Side-chain substitutions at the interface of a nanobody with a HicB family protein

The surface covered by the nanobody studied here consists of a helix, a neighbouring strand and the loop that follows the helix, all belonging to a HicB family protein from Actinomycetota. The sequence used may represent a single domain of that protein.

Target sequence: MKTYQASVERDGKFWLIHIPGIGVTQARHLRELDEMARDLVVAMTGETPDSFSLEVTTRLPEEVQEHLRKAAQLRAESSRTQSEAAAEIRIAARQLVDAGLPLRDVGKLLGVSYQRAHQLAS

Starting nanobody: QVQLQESGGGSVQAGGSLTLSCAASGYIFSSSSMGWFRQAPGKENEGVAAINSSGSGITYADSVKGRFTISRDNAKDTVYLRMNSLKPEDTAIYYCASLVRDRDTGKRKLYWGQGTQVTVSS

The two are predicted to dock like this:
Amino acid sequence: MKTYQASVERDGKFWLIHIPGIGVTQARHLRELDEMARDLVVAMTGETPDSFSLEVTTRLPEEVQEHLRKAAQLRAESSRTQSEAAAEIRIAARQLVDAGLPLRDVGKLLGVSYQRAHQLAS
Amino acid sequence: QVQLQESGGGSVQAGGSLTLSCAASGYIFSSSSMGWFRQAPGKENEGVAAINSSGSGITYADSVKGRFTISRDNAKDTVYLRMNSLKPEDTAIYYCASLVRDRDTGKRKLYWGQGTQVTVSS
Repeated sequence: MKTYQASVERDGKFWLIHIPGIGVTQARHLRELDEMARDLVVAMTGETPDSFSLEVTTRLPEEVQEHLRKAAQLRAESSRTQSEAAAEIRIAARQLVDAGLPLRDVGKLLGVSYQRAHQLAS
Repeated sequence: QVQLQESGGGSVQAGGSLTLSCAASGYIFSSSSMGWFRQAPGKENEGVAAINSSGSGITYADSVKGRFTISRDNAKDTVYLRMNSLKPEDTAIYYCASLVRDRDTGKRKLYWGQGTQVTVSS
């Protein structure tokens, strides 16, 4: 099954749809993109609408793209640092238990509930 | 009942001009993309030009760029192909096609006209 690439960008009141090797069309709303792109491919190639796939990429202004990239970076850093912190707390909890501390004392020292201290030392 | 009727074909000498018309009926013309295709003897059907529903998105095959012009008149439910600087290799049966949405199912189906012969002699 052939796959066509469609790139989409804002152009005034419309979304401009470009399919390399096929042509261009437009849509008024994002929800129309697949339909309008399929219409273009069918009109230019004669293929049936269900005989091919589309991959649609929307191009955003560079400034917007940069903000989205930075947000994704920050989200990934947050996830990584949370995982590292959780790993260090588990090590600390296990060392305190191995030193003979009761779990209630371990919870107090780590700033977590008794149940959480139990989970961390398990 | 969707119907597409081509007209305006004929014989012309190389360098000449013809304008094809395609009259549409039986559906909402202004909501559908239109295309022109051609089939030369012994060759596969090829897309020639396409125009989106509003008339703002237009595409041509490389072999006809600068010589052919597609346009549409939504008030007359008609699409046109103006062919200038015709060459012998433009000899073909020309078909208009429309991708029409079925009101009951929402599925789109490609409808074809009967074709009109264009013959370009040296």

Residues are numbered sequentially along each chain, without an antibody numbering scheme. The target helix presents acidic E35 and D39 alongside nonpolar M36, L40, V42, A43 and M44. Of the nanobody's complementarity-determining regions (CDRs), CDR1 and CDR3 meet this helix, while CDR2 lies along the target strand from G23 to Q26. All structures and effects described here come from computational prediction, and none has been measured. Each variant is compared with the baseline, meaning the best design up to that point.

(1) The L99V variant, in CDR3, is predicted to bind more strongly. Leucine rests against target V42, whereas valine keeps that contact and also meets D39. The shorter, β-branched side chain appears to fit the helix surface more closely. L99V enters the baseline.

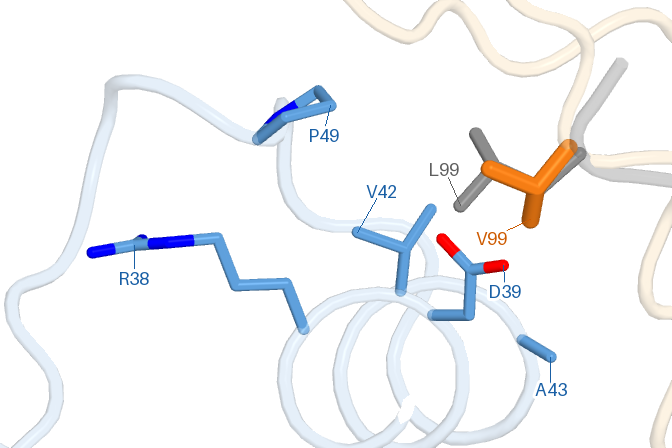
L99V beside target D39, V42 and A43, with the old side chain in gray, the new one in orange and target residues in blue. Only one of the repeated predictions is pictured each time, with dashes for its possible hydrogen bonds; the description keeps to bonds found in a majority of the models.

(2) With L110V, also in CDR3, predicted affinity decreases sharply. Leucine lies against target V42 and G46, but the variant cannot be placed reliably on the target, so its contacts are unknown. Valine may be too short to reach this junction of helix and loop. L110 is retained.

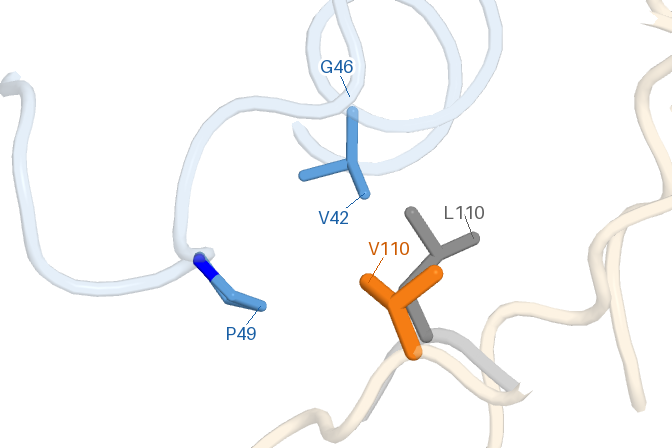
L110V with target V42, G46 and P49.

(3) Variant S56G, in CDR2, is modelled as an improved binder. Serine contacts target F14 and hydrogen-bonds to Q26, while glycine only grazes Q26. The contacts do not explain the gain, although removing serine might let the loop settle differently. S56G is carried forward.

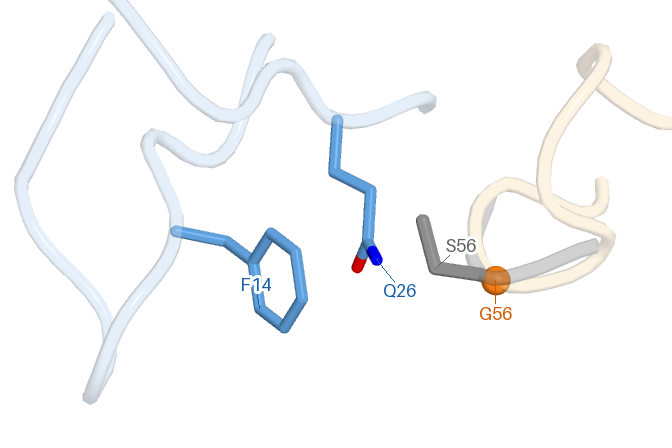
S56G with target F14 and Q26.

(4) Under G57L, at the next CDR2 position, the interaction is expected to be strongly disfavoured. Glycine makes only glancing contact with target T25 and Q26, and the leucine variant yields no dependable binding geometry. The loop, in its present sequence context, may be unable to accommodate the added bulk. The baseline is unchanged.

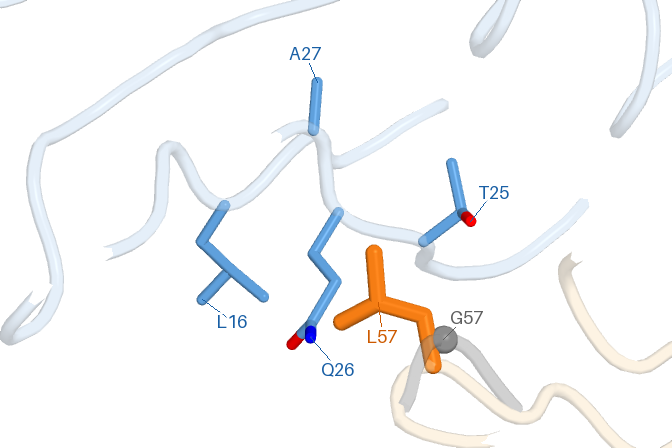
G57L superimposed on the earlier design's pose, near target L16, T25 and Q26.

(5) The S33Y variant, in CDR1, is predicted to bind more tightly. Serine touches and hydrogen-bonds to target D39. Tyrosine instead hydrogen-bonds to T25 on the target strand and lies against M36, D39, L40 and A43 on the helix. Binder V99 also gains contact with target A43, and binder R108 with target R38. A broad ring with a polar tip plausibly suits this site because it covers nonpolar helix surface while reaching the strand. S33Y joins the baseline.

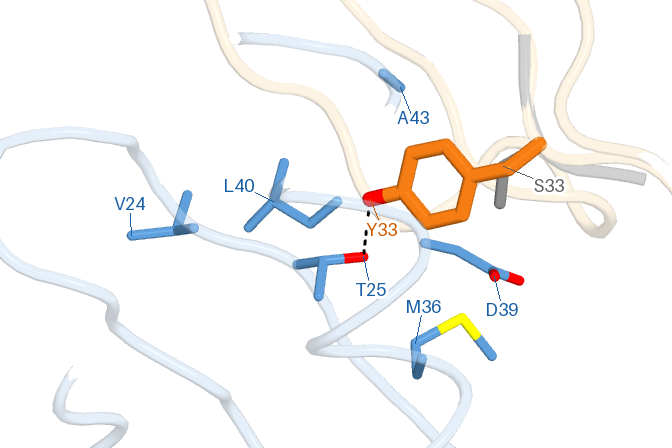
S33Y with target T25, M36, D39, L40 and A43.

(6) When N52P, G57L and T59N are combined in CDR2, computed affinity increases. Proline gives up the hydrogen bonds that N52 makes to target T25 and the Q26 backbone, and only brushes M36. L57 now lies along target V24, T25 and Q26. N59 preserves threonine's contacts with target G23, L40 and M44, as well as its hydrogen bond to the V24 backbone. Elsewhere, binder W112 gains target G46, while binder V99 and R108 lose target A43 and R38 respectively, the latter change separating like charges. No single substitution can be credited, but the contrast with variant 4 suggests that the effect of L57 depends on its surroundings. All three are kept.

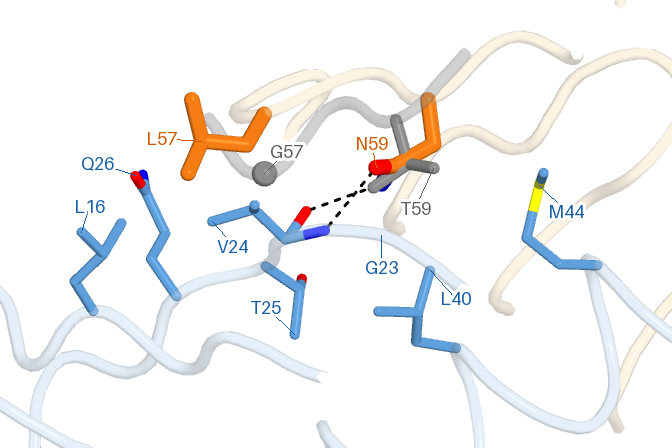
T59N and G57L with target G23 to Q26, L40 and M44.

(7) Variant G56H behaves in the prediction as a binder equivalent to the baseline. Histidine, like glycine, scarcely reaches target Q26, so its ring seems to add neither a useful contact nor an obstruction. G56 remains in the baseline.

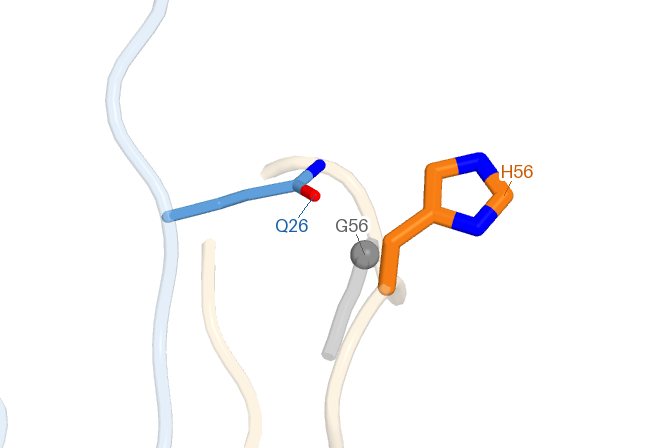
G56H with target Q26.

(8) Under G56H and I58T in CDR2, together with V100H and R103A in CDR3, the interaction is predicted to be favoured. H56 again only skims target Q26, and the other positions have no persistent target contact before or after substitution. Binder V99 regains target A43, while binder L57 loses target V24 and binder R108 loses target P49. These shifts offer no clear explanation, and the benefit may arise indirectly through loop conformation. The four substitutions are adopted together.

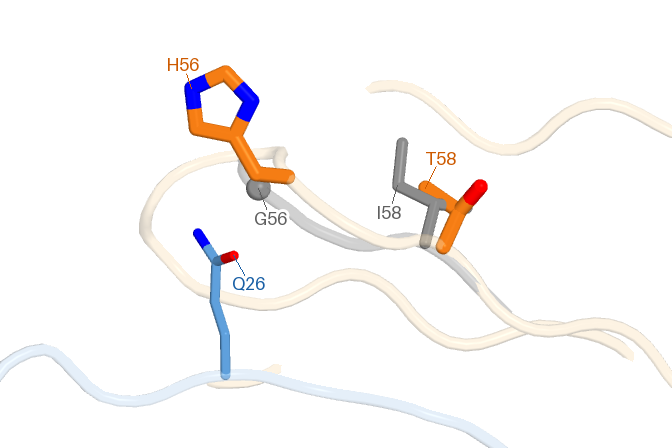
G56H and I58T with target Q26.

(9) The V99L variant, which restores the starting residue, is expected to bind less strongly. Leucine keeps valine's contacts with target D39 and V42 but loses A43. Binder Y33 also parts from target M36, and binder W112 from target G46. In agreement with variant 1, the longer side chain seems to disturb the seating of the nanobody on the helix. V99 stays.

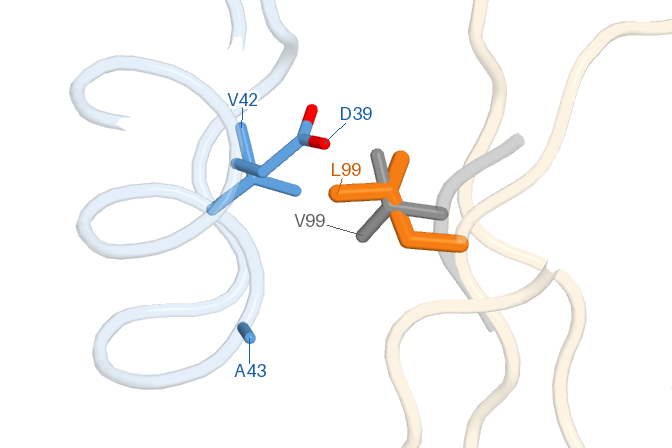
V99L with target D39, V42 and A43.

(10) With the CDR2 reversion P52N, modelled affinity falls steeply. Proline lightly touches target T25 and M36. Asparagine lightly touches T25 and Q26 without recovering its earlier hydrogen bonds, and binder Y33 loses target M36. Since proline makes so little direct contact, its value probably lies in constraining the loop and supporting the placement of Y33. P52 is retained.

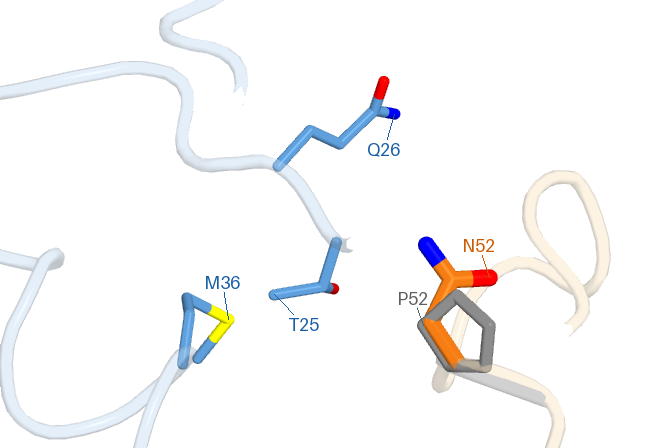
P52N with target T25, Q26 and M36.

(11) The variant combining Y33S, A50G, L57F and R108I is modelled as a severely compromised binder. S33 loses the hydrogen bond to target T25 and keeps only faint contact with D39 and A43. G50 grazes target M44, where alanine rests against both A43 and M44. I108 touches target P49 but forfeits arginine's salt bridges to E35 and D39. On the other hand, F57 adds target L16 and V24, and binder H56 and R101 settle against target Q26 and E35 respectively. The losses along the helix probably outweigh these gains, although the individual effects cannot be separated. None of the substitutions is kept.

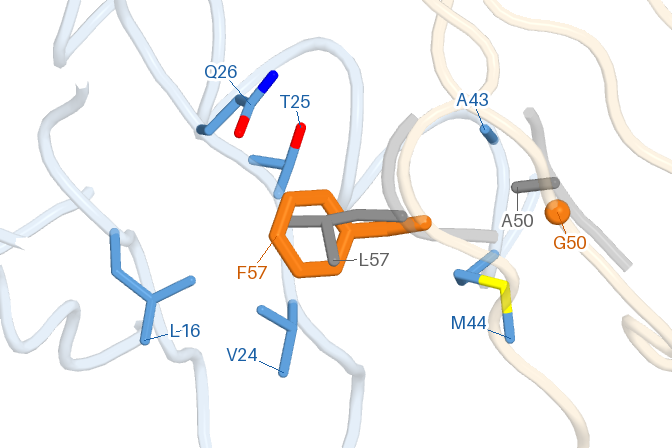
L57F and A50G with target L16, V24 to Q26, A43 and M44.

(12) Under P52F, the computed interaction is heavily disfavoured. Phenylalanine trades proline's light contacts with target T25 and M36 for packing against Q26. Binder Y33 now rests against target T25 without hydrogen-bonding to it, and loses M36. As with asparagine, replacing proline appears to unsettle the tyrosine. The baseline keeps P52.

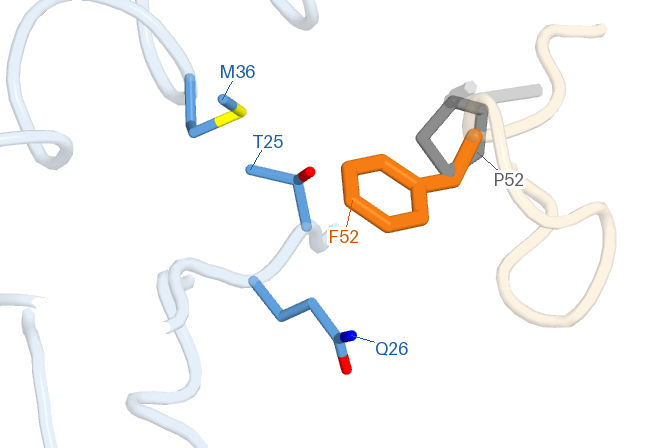
P52F with target T25, Q26 and M36.

(13) The Y33R variant is predicted to bind more weakly. Arginine preserves the hydrogen bond to target T25 and the contacts with D39, L40 and A43, but misses M36 and forms no salt bridge with D39. A flexible, charged chain seems to match tyrosine's reach without covering the nonpolar surface as well. Y33 stays.

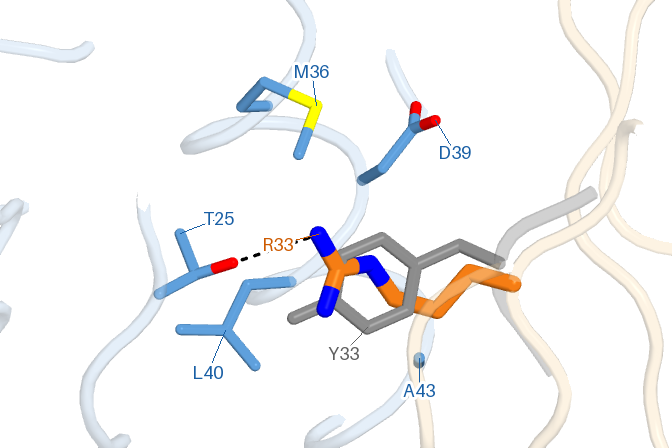
Y33R with target T25, M36, D39, L40 and A43.

(14) With V99H, affinity is expected to decrease greatly. Histidine keeps target D39 and V42, adds a hydrogen bond to D39 and reaches P49, but loses A43. Binder N59 also gains contact with target V24. Taken with the leucine results, this suggests that a compact nonpolar fit matters more here than an added hydrogen bond. V99 is retained.

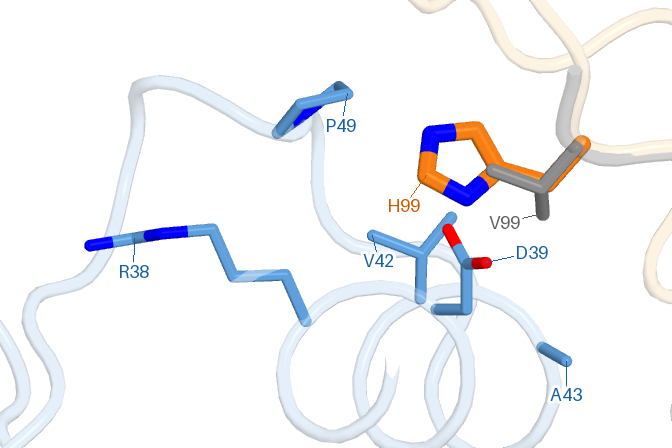
V99H with target D39, V42, A43 and P49.

(15) Variant L110I is modelled as binding about as well as the baseline. Isoleucine maintains leucine's contacts with target V42 and G46, and binder R108 gains target P49. Because isoleucine and valine are both β-branched, the loss in variant 2 more likely reflects size than branching. L110 remains.

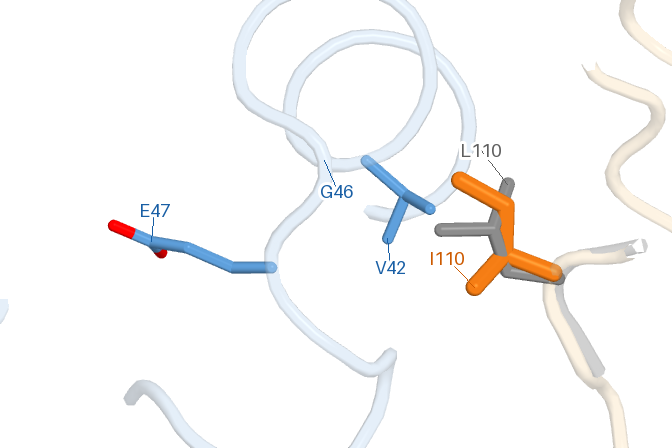
L110I with target V42, G46 and E47.

The best design overall is variant 8, which differs from the start by S33Y, N52P, S56H, G57L, I58T, T59N, L99V, V100H and R103A. It is predicted to bind far better than the starting nanobody, and its interface is modelled with confidence.

Final nanobody: QVQLQESGGGSVQAGGSLTLSCAASGYIFSSSYMGWFRQAPGKENEGVAAIPSSGHLTNYADSVKGRFTISRDNAKDTVYLRMNSLKPEDTAIYYCASVHRDADTGKRKLYWGQGTQVTVSS

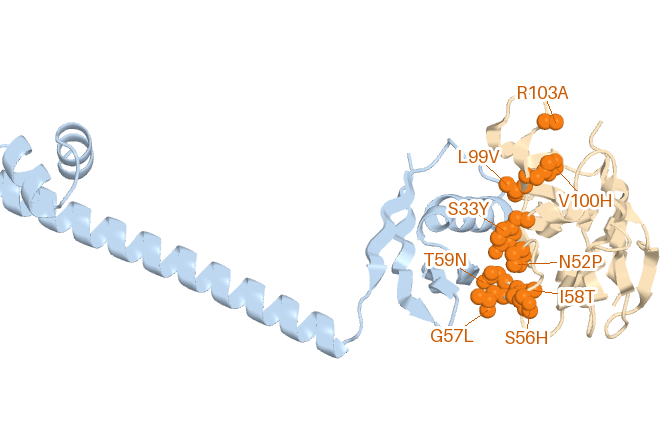
The final complex, with the target in pale blue, the binder in pale orange and side chains that differ from the start as orange spheres.

The predictions favour a binder that fits closely over the target helix while holding the adjacent strand. They prefer tyrosine at binder position 33 to link target T25 with the helix, compact valine at 99 against target D39, V42 and A43, and leucine or isoleucine at 110 against target V42 and G46. In the final CDR2 they favour proline at 52, with binder L57 and N59 following the strand. Binder F37, A50 and W112 cover target A43 to G46, and binder R101 and R108 supply positive charge opposite the acidic end of the helix, although none of these five is tested alone. The substitutions to avoid, on the same computed evidence, are serine or arginine at 33, leucine or histidine at 99, valine at 110, asparagine or phenylalanine in place of P52, and leucine at 57 without the accompanying changes around it.